# Fitting a nanobody to a MIP18 family-like domain

How does a binder grip a surface that mixes greasy side chains with charged ones? At this site on a MIP18 family-like domain-containing protein, methionine, proline and aromatic rings lie among acidic and other polar groups. Covering the former is generally favorable, while burying the latter without a partner is costly.

Target sequence: MSEDLKKKVIEALETVTDPEIGIDVYNLGLIYDIRVVDEKTVKIAMSLTTMFCPLAATLPLMIIDVLKEKLGVDADVDIVYDPPWTPLRMTEKGRQMFKERFGYDIVEEYAKSTQEARE

Starting nanobody: QVQLVESGGGLVQAGGSLRLSCAASGFTVSRYALYWYRQAPGKEREWVAAIDEDSGETRYADSVKGRFTISRDNAKNTVYLQMNSLKPEDTAVYYCNVYPYIGGILNRPYWGQGTQVTVSA

All structures and binding effects here came from computation, not experiment. Each mutant was built from, and compared with, the best design so far. Residues are numbered sequentially along each chain, without an antibody numbering scheme.

## Tyrosine 35 to asparagine

The binder's Tyr35, in the CDR1 loop, rested against the target's Met51. Replacing it with asparagine had a negative predicted effect. No reliable pose emerged, but a short amide probably covers methionine less well than a ring does.

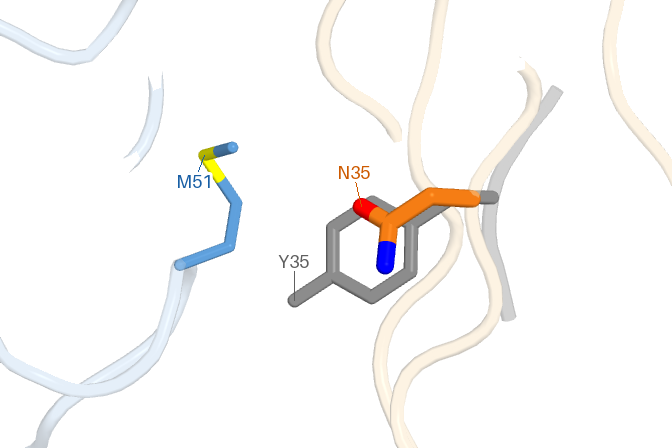
Tyrosine 35 to asparagine beside target Met51, with the old side chain gray, the new one orange and the target's residues blue. These views use one predicted model apiece and draw its polar contacts as dashes; the description keeps to bonds found in a majority of the models.

## Aspartate 52 to phenylalanine, arginine 59 to isoleucine

In CDR2, Asp52 touched the target's Phe52, while Arg59 lay across target Met51, Phe52 and Tyr81. The double mutant was a far poorer predicted binder. Its placement was uncertain, and either replacement could have been responsible.

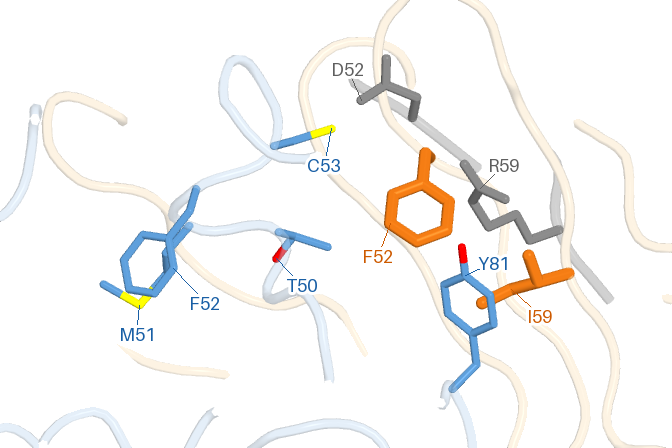
Aspartate 52 to phenylalanine and arginine 59 to isoleucine, near target Met51, Phe52 and Tyr81.

## Proline 109 to valine

Pro109 in CDR3 leaned on the target's Tyr110. With valine there, the design ranked lower and could not be positioned with confidence. Proline may both fit the aromatic ring and hold the loop in shape.

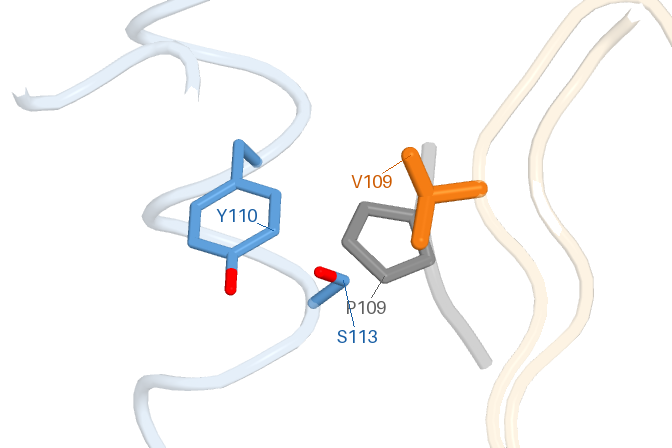
Proline 109 to valine, with target Tyr110 and Ser113.

## Tyrosine 99 to glutamate, proline 109 to glutamate

Both CDR3 residues contacted the target's Tyr110, and Tyr99 also reached target Trp85 and Pro87. The two glutamates were predicted to destabilize the complex. The model left their contacts unresolved, though charges plausibly suit this ring-lined patch poorly.

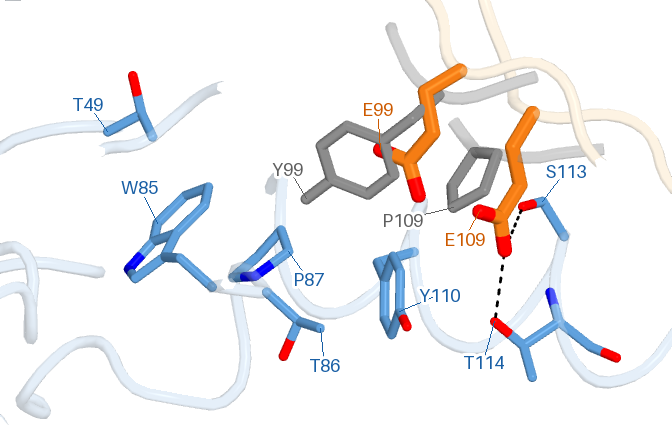
Tyrosine 99 and proline 109 to glutamate, near target Trp85, Pro87 and Tyr110.

## Isoleucine 51 to phenylalanine, glutamate 57 to threonine

The binder's Ile51 only grazed the target's Phe52, whereas its CDR2 neighbor Glu57 lay against that ring. This mutant was expected to be a much weaker binder. Without a trustworthy pose, the two replacements' effects could not be explained or separated.

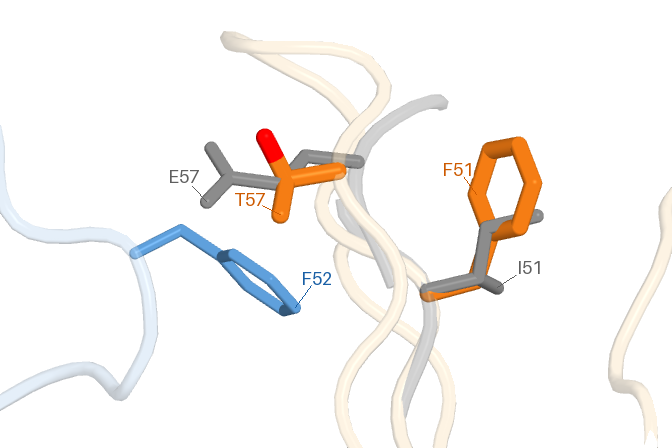
Isoleucine 51 to phenylalanine and glutamate 57 to threonine, overlaid on the earlier pose beside target Phe52.

## Aspartate 52 to tryptophan

Here the binder's Asp52, next to the target's Phe52, was replaced alone. The predicted effect of tryptophan was strongly negative, and no convincing arrangement was found. Several binder residues already surrounded that phenylalanine, perhaps leaving no room for an indole.

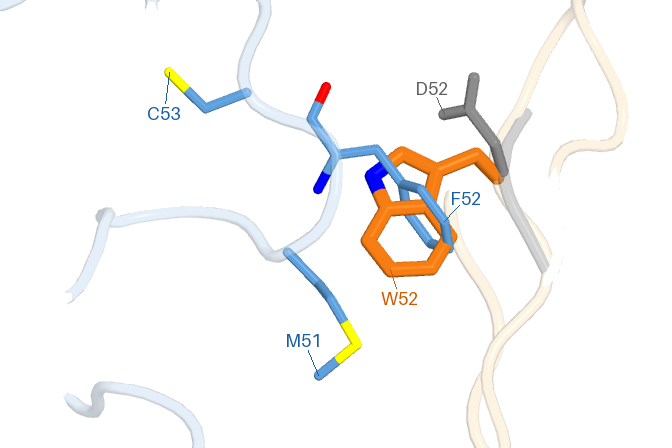
Aspartate 52 to tryptophan, overlaid on the earlier pose near target Met51, Phe52 and Cys53.

## Tyrosine 35 to isoleucine, isoleucine 102 to threonine

Tyr35 covered the target's Met51, and Ile102 in CDR3 sat against target Ile21, Phe98 and Phe102. Together, the replacements made a poorer predicted binder. The pose was doubtful, but each shortened or shrank a side chain facing nonpolar surface.

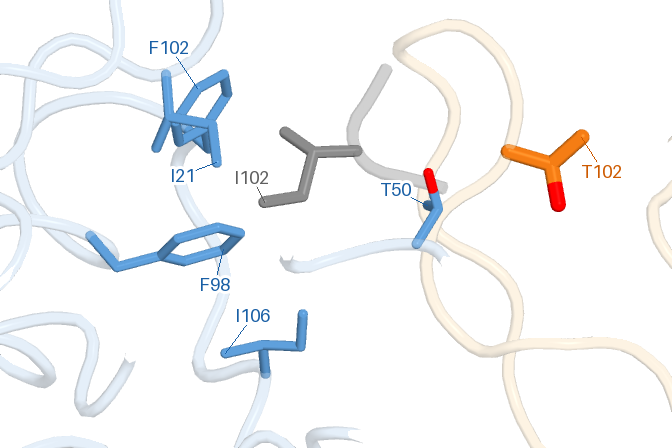
Isoleucine 102 to threonine, overlaid on the earlier pose near target Ile21, Phe98 and Phe102.

## Tyrosine 35 to histidine

Histidine kept a ring where the binder's Tyr35 met the target's Met51. The mutant ranked lower, with no dependable pose. As with asparagine, a smaller, more polar group seemed an inadequate partner for methionine.

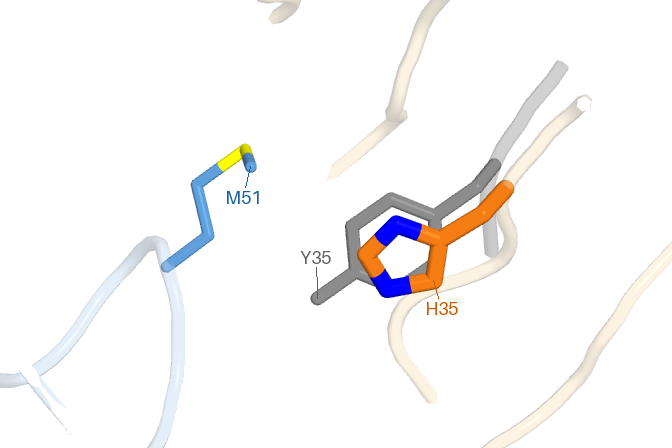
Tyrosine 35 to histidine beside target Met51.

## Isoleucine 51 to methionine, tyrosine 101 to valine

The binder's Ile51 brushed the target's Phe52, and Tyr101 in CDR3 pressed against target Thr50. This pair was predicted to destabilize the complex. The new contacts could not be established, so losing the tyrosine's reach is only one possible cause.

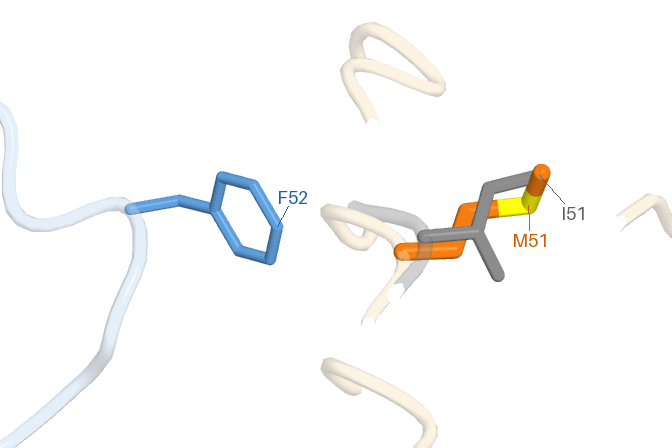
Isoleucine 51 to methionine near target Phe52.

## Arginine 59 to valine

The binder's Arg59 spanned the target's Met51, Phe52 and Tyr81. With valine, the nanobody was expected to be a weaker binder, and its orientation was unclear. Arginine can lay its long chain and flat tip across aromatic rings, a reach that both valine and isoleucine lack.

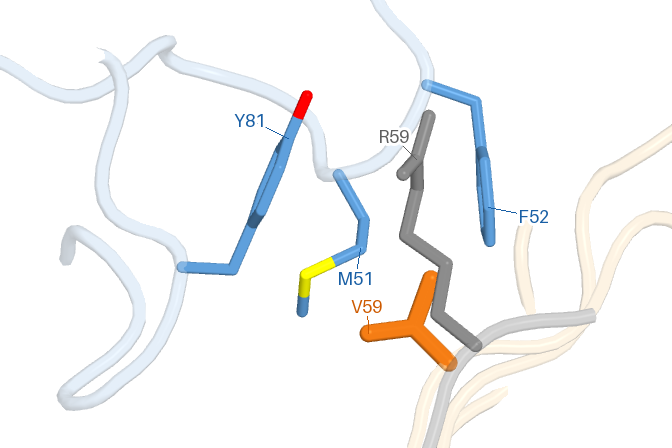
Arginine 59 to valine, with target Met51, Phe52 and Tyr81.

## Leucine 106 to proline

Leu106 in CDR3 had no consistent contact with the target. Proline there was predicted to stabilize the complex, and this mutant became the best design so far.

The new Pro106 nestled against target Ile21, Trp85 and Phe98, and its backbone hydrogen-bonded to target Tyr104. Meanwhile, the binder's Ile105 took over from Ile102 against target Ile21, Phe98 and Phe102. Proline's restricted backbone probably favored a loop shape that presented both residues to the hydrophobic patch.

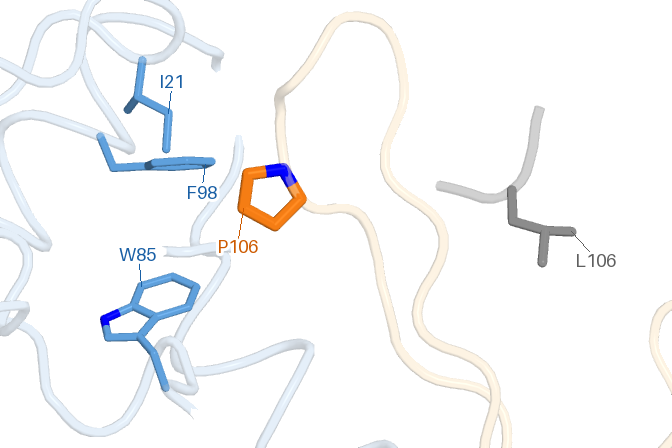
Leucine 106 to proline near target Ile21, Trp85 and Phe98, with the old binder overlaid on the new pose.

## Tyrosine 99 to aspartate

In the design now carrying Pro106, Tyr99 touched the target's Pro87 and Tyr110. Aspartate left the ranking essentially unchanged and was not kept. It made no lasting contact, but the binder's Arg108 gained one with target Glu109, and its Trp111 switched a hydrogen bond from target Thr114 to Ser113. Such shifts may have offset the missing ring.

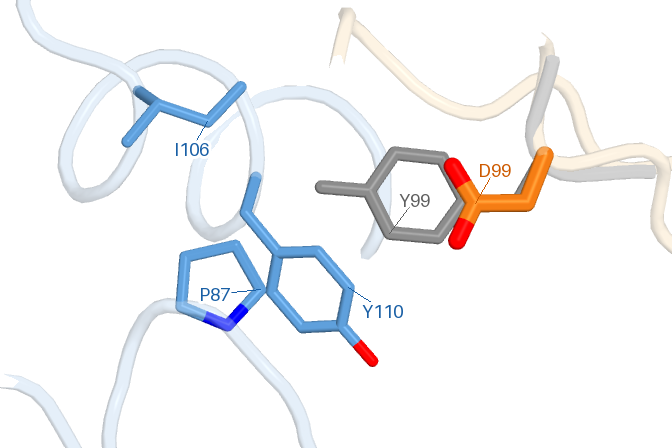
Tyrosine 99 to aspartate, with target Pro87, Ile106 and Tyr110.

## Aspartate 52 to asparagine, glycine 103 to arginine

Asp52 bordered the target's Phe52, while Gly103 in CDR3 had no regular partner. The predicted effect was neutral, and neither replacement was carried forward. Asn52 preserved the contact and Arg103 merely skimmed target Glu20, apparently adding little.

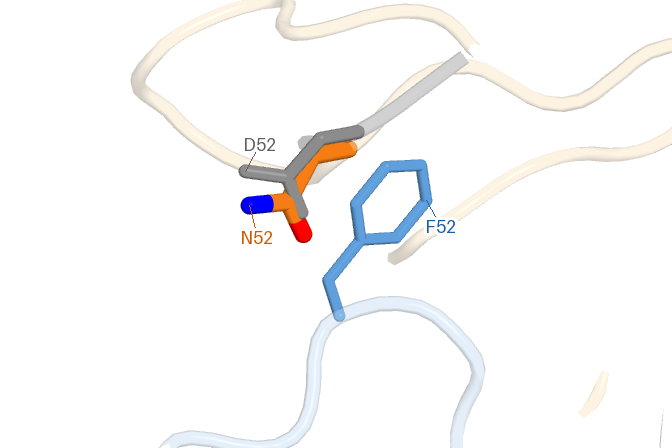
Aspartate 52 to asparagine beside target Phe52.

## Isoleucine 51 to arginine, arginine 108 to aspartate

The binder's Ile51 hardly met the target's Phe52, but Arg108 in CDR3 formed a hydrogen bond with target Ser113 and a salt bridge with Glu116. The mutant ranked far lower and yielded no credible pose. Aspartate could have repelled the target's nearby glutamates, although Arg51 might equally have disturbed the nanobody's fold.

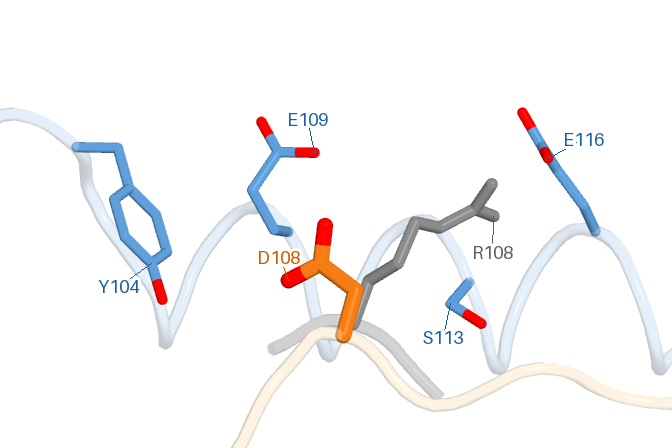
Arginine 108 to aspartate, near target Glu109, Ser113 and Glu116.

## Proline 109 to glutamate

The binder's Pro109 now lay against target Tyr110 and Ser113, with a backbone hydrogen bond to the serine. Glutamate alone was predicted to destabilize the complex severely. No pose was secure, but since uncharged valine had also ranked lower, losing proline's shape probably mattered, perhaps compounded by charge.

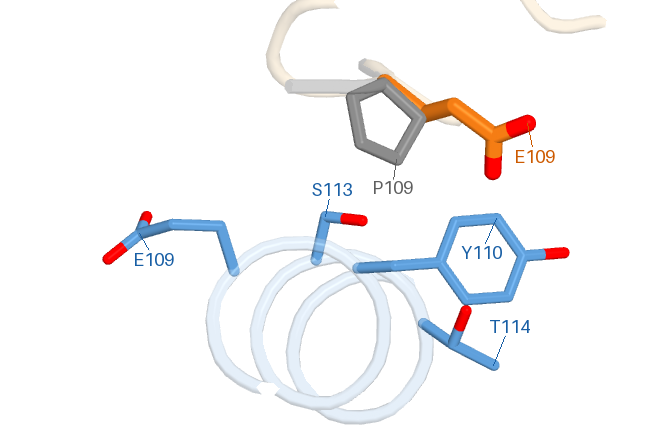
Proline 109 to glutamate, near target Glu109, Tyr110 and Ser113.

## Aspartate 52 to asparagine, asparagine 107 to valine

Asp52 adjoined the target's Phe52, and Asn107 in CDR3 lightly touched target Tyr104 and Ile106. This mutant was a better predicted binder, so both replacements joined Pro106 in the best design so far.

Asn52 held its contact, Val107 additionally grazed target Glu109, and the binder's Pro106 traded target Phe98 for Ile106. Removing a charge beside a ring or adjusting the loop could have helped, but neither replacement was tested alone.

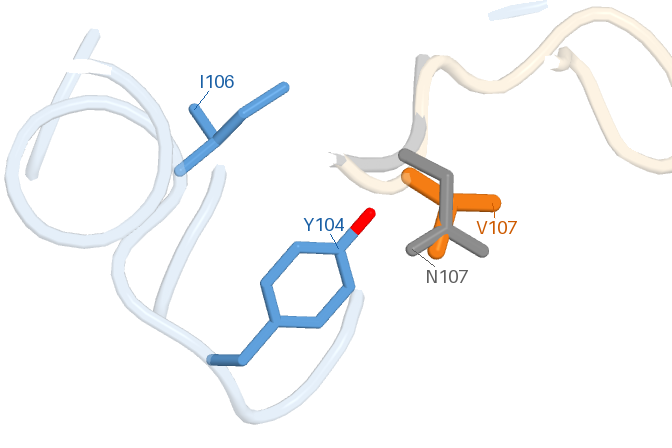
Asparagine 107 to valine, with target Tyr104 and Ile106.

## Valine 107 to threonine

The binder's Val107 sat at the fringe of target Tyr104, Ile106 and Glu109. The predicted effect of threonine was positive, making this the best design so far. The same faint contacts persisted and did not explain the gain. Threonine may preserve valine's branched shape while better suiting a partly exposed position.

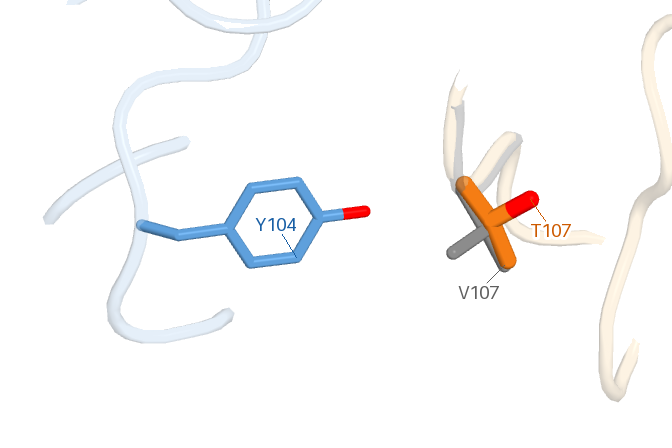
Valine 107 to threonine beside target Tyr104.

## Asparagine 52 to phenylalanine

The binder's Asn52 still lay against the target's Phe52. With phenylalanine, the design was expected to be a far weaker binder, and its docking became uncertain. This echoed tryptophan and suggested that the position accommodates small polar groups but not bulky rings.

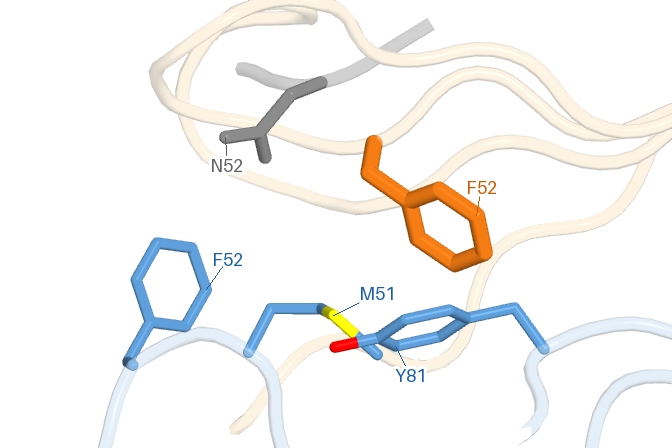
Asparagine 52 to phenylalanine, near target Met51, Phe52 and Tyr81.

## The resulting design

The best design overall combined aspartate 52 to asparagine, leucine 106 to proline and asparagine 107 to threonine. It ranked far higher than the start, with moderate confidence in its predicted interface.

Final nanobody: QVQLVESGGGLVQAGGSLRLSCAASGFTVSRYALYWYRQAPGKEREWVAAINEDSGETRYADSVKGRFTISRDNAKNTVYLQMNSLKPEDTAVYYCNVYPYIGGIPTRPYWGQGTQVTVSA

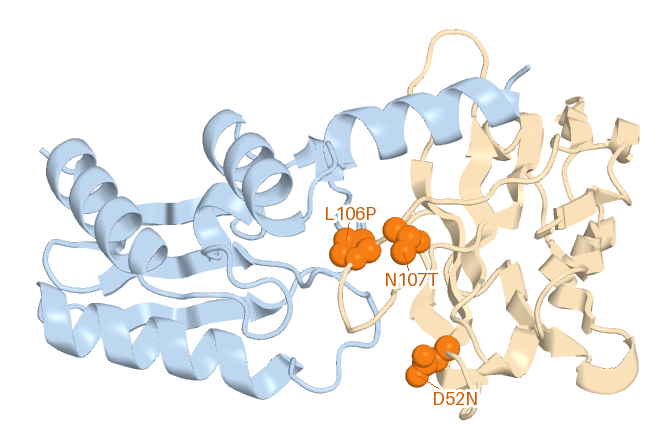
The final complex, with the target pale blue, the binder pale orange and the changed side chains as orange spheres.

## What this target wants from a binder

Around the target's Met51 and Phe52, the predictions favor a close-fitting cradle: tyrosine at binder position 35, long arginine at 59 and a small polar residue at 52. The binder's Trp47, never varied, also covered Met51.

In CDR3, they favor proline at 106, with Ile105 facing the target's Ile21, Phe98 and Phe102, threonine at the peripheral position 107, and proline at 109 against target Tyr110 and Ser113. Tyr99 appeared replaceable, at least by aspartate, while the evidence for keeping Tyr101 and Arg108 came only from double mutants.

The predictions argue against large rings at binder position 52, smaller residues at 35 or 59, and giving up Pro109, especially for glutamate.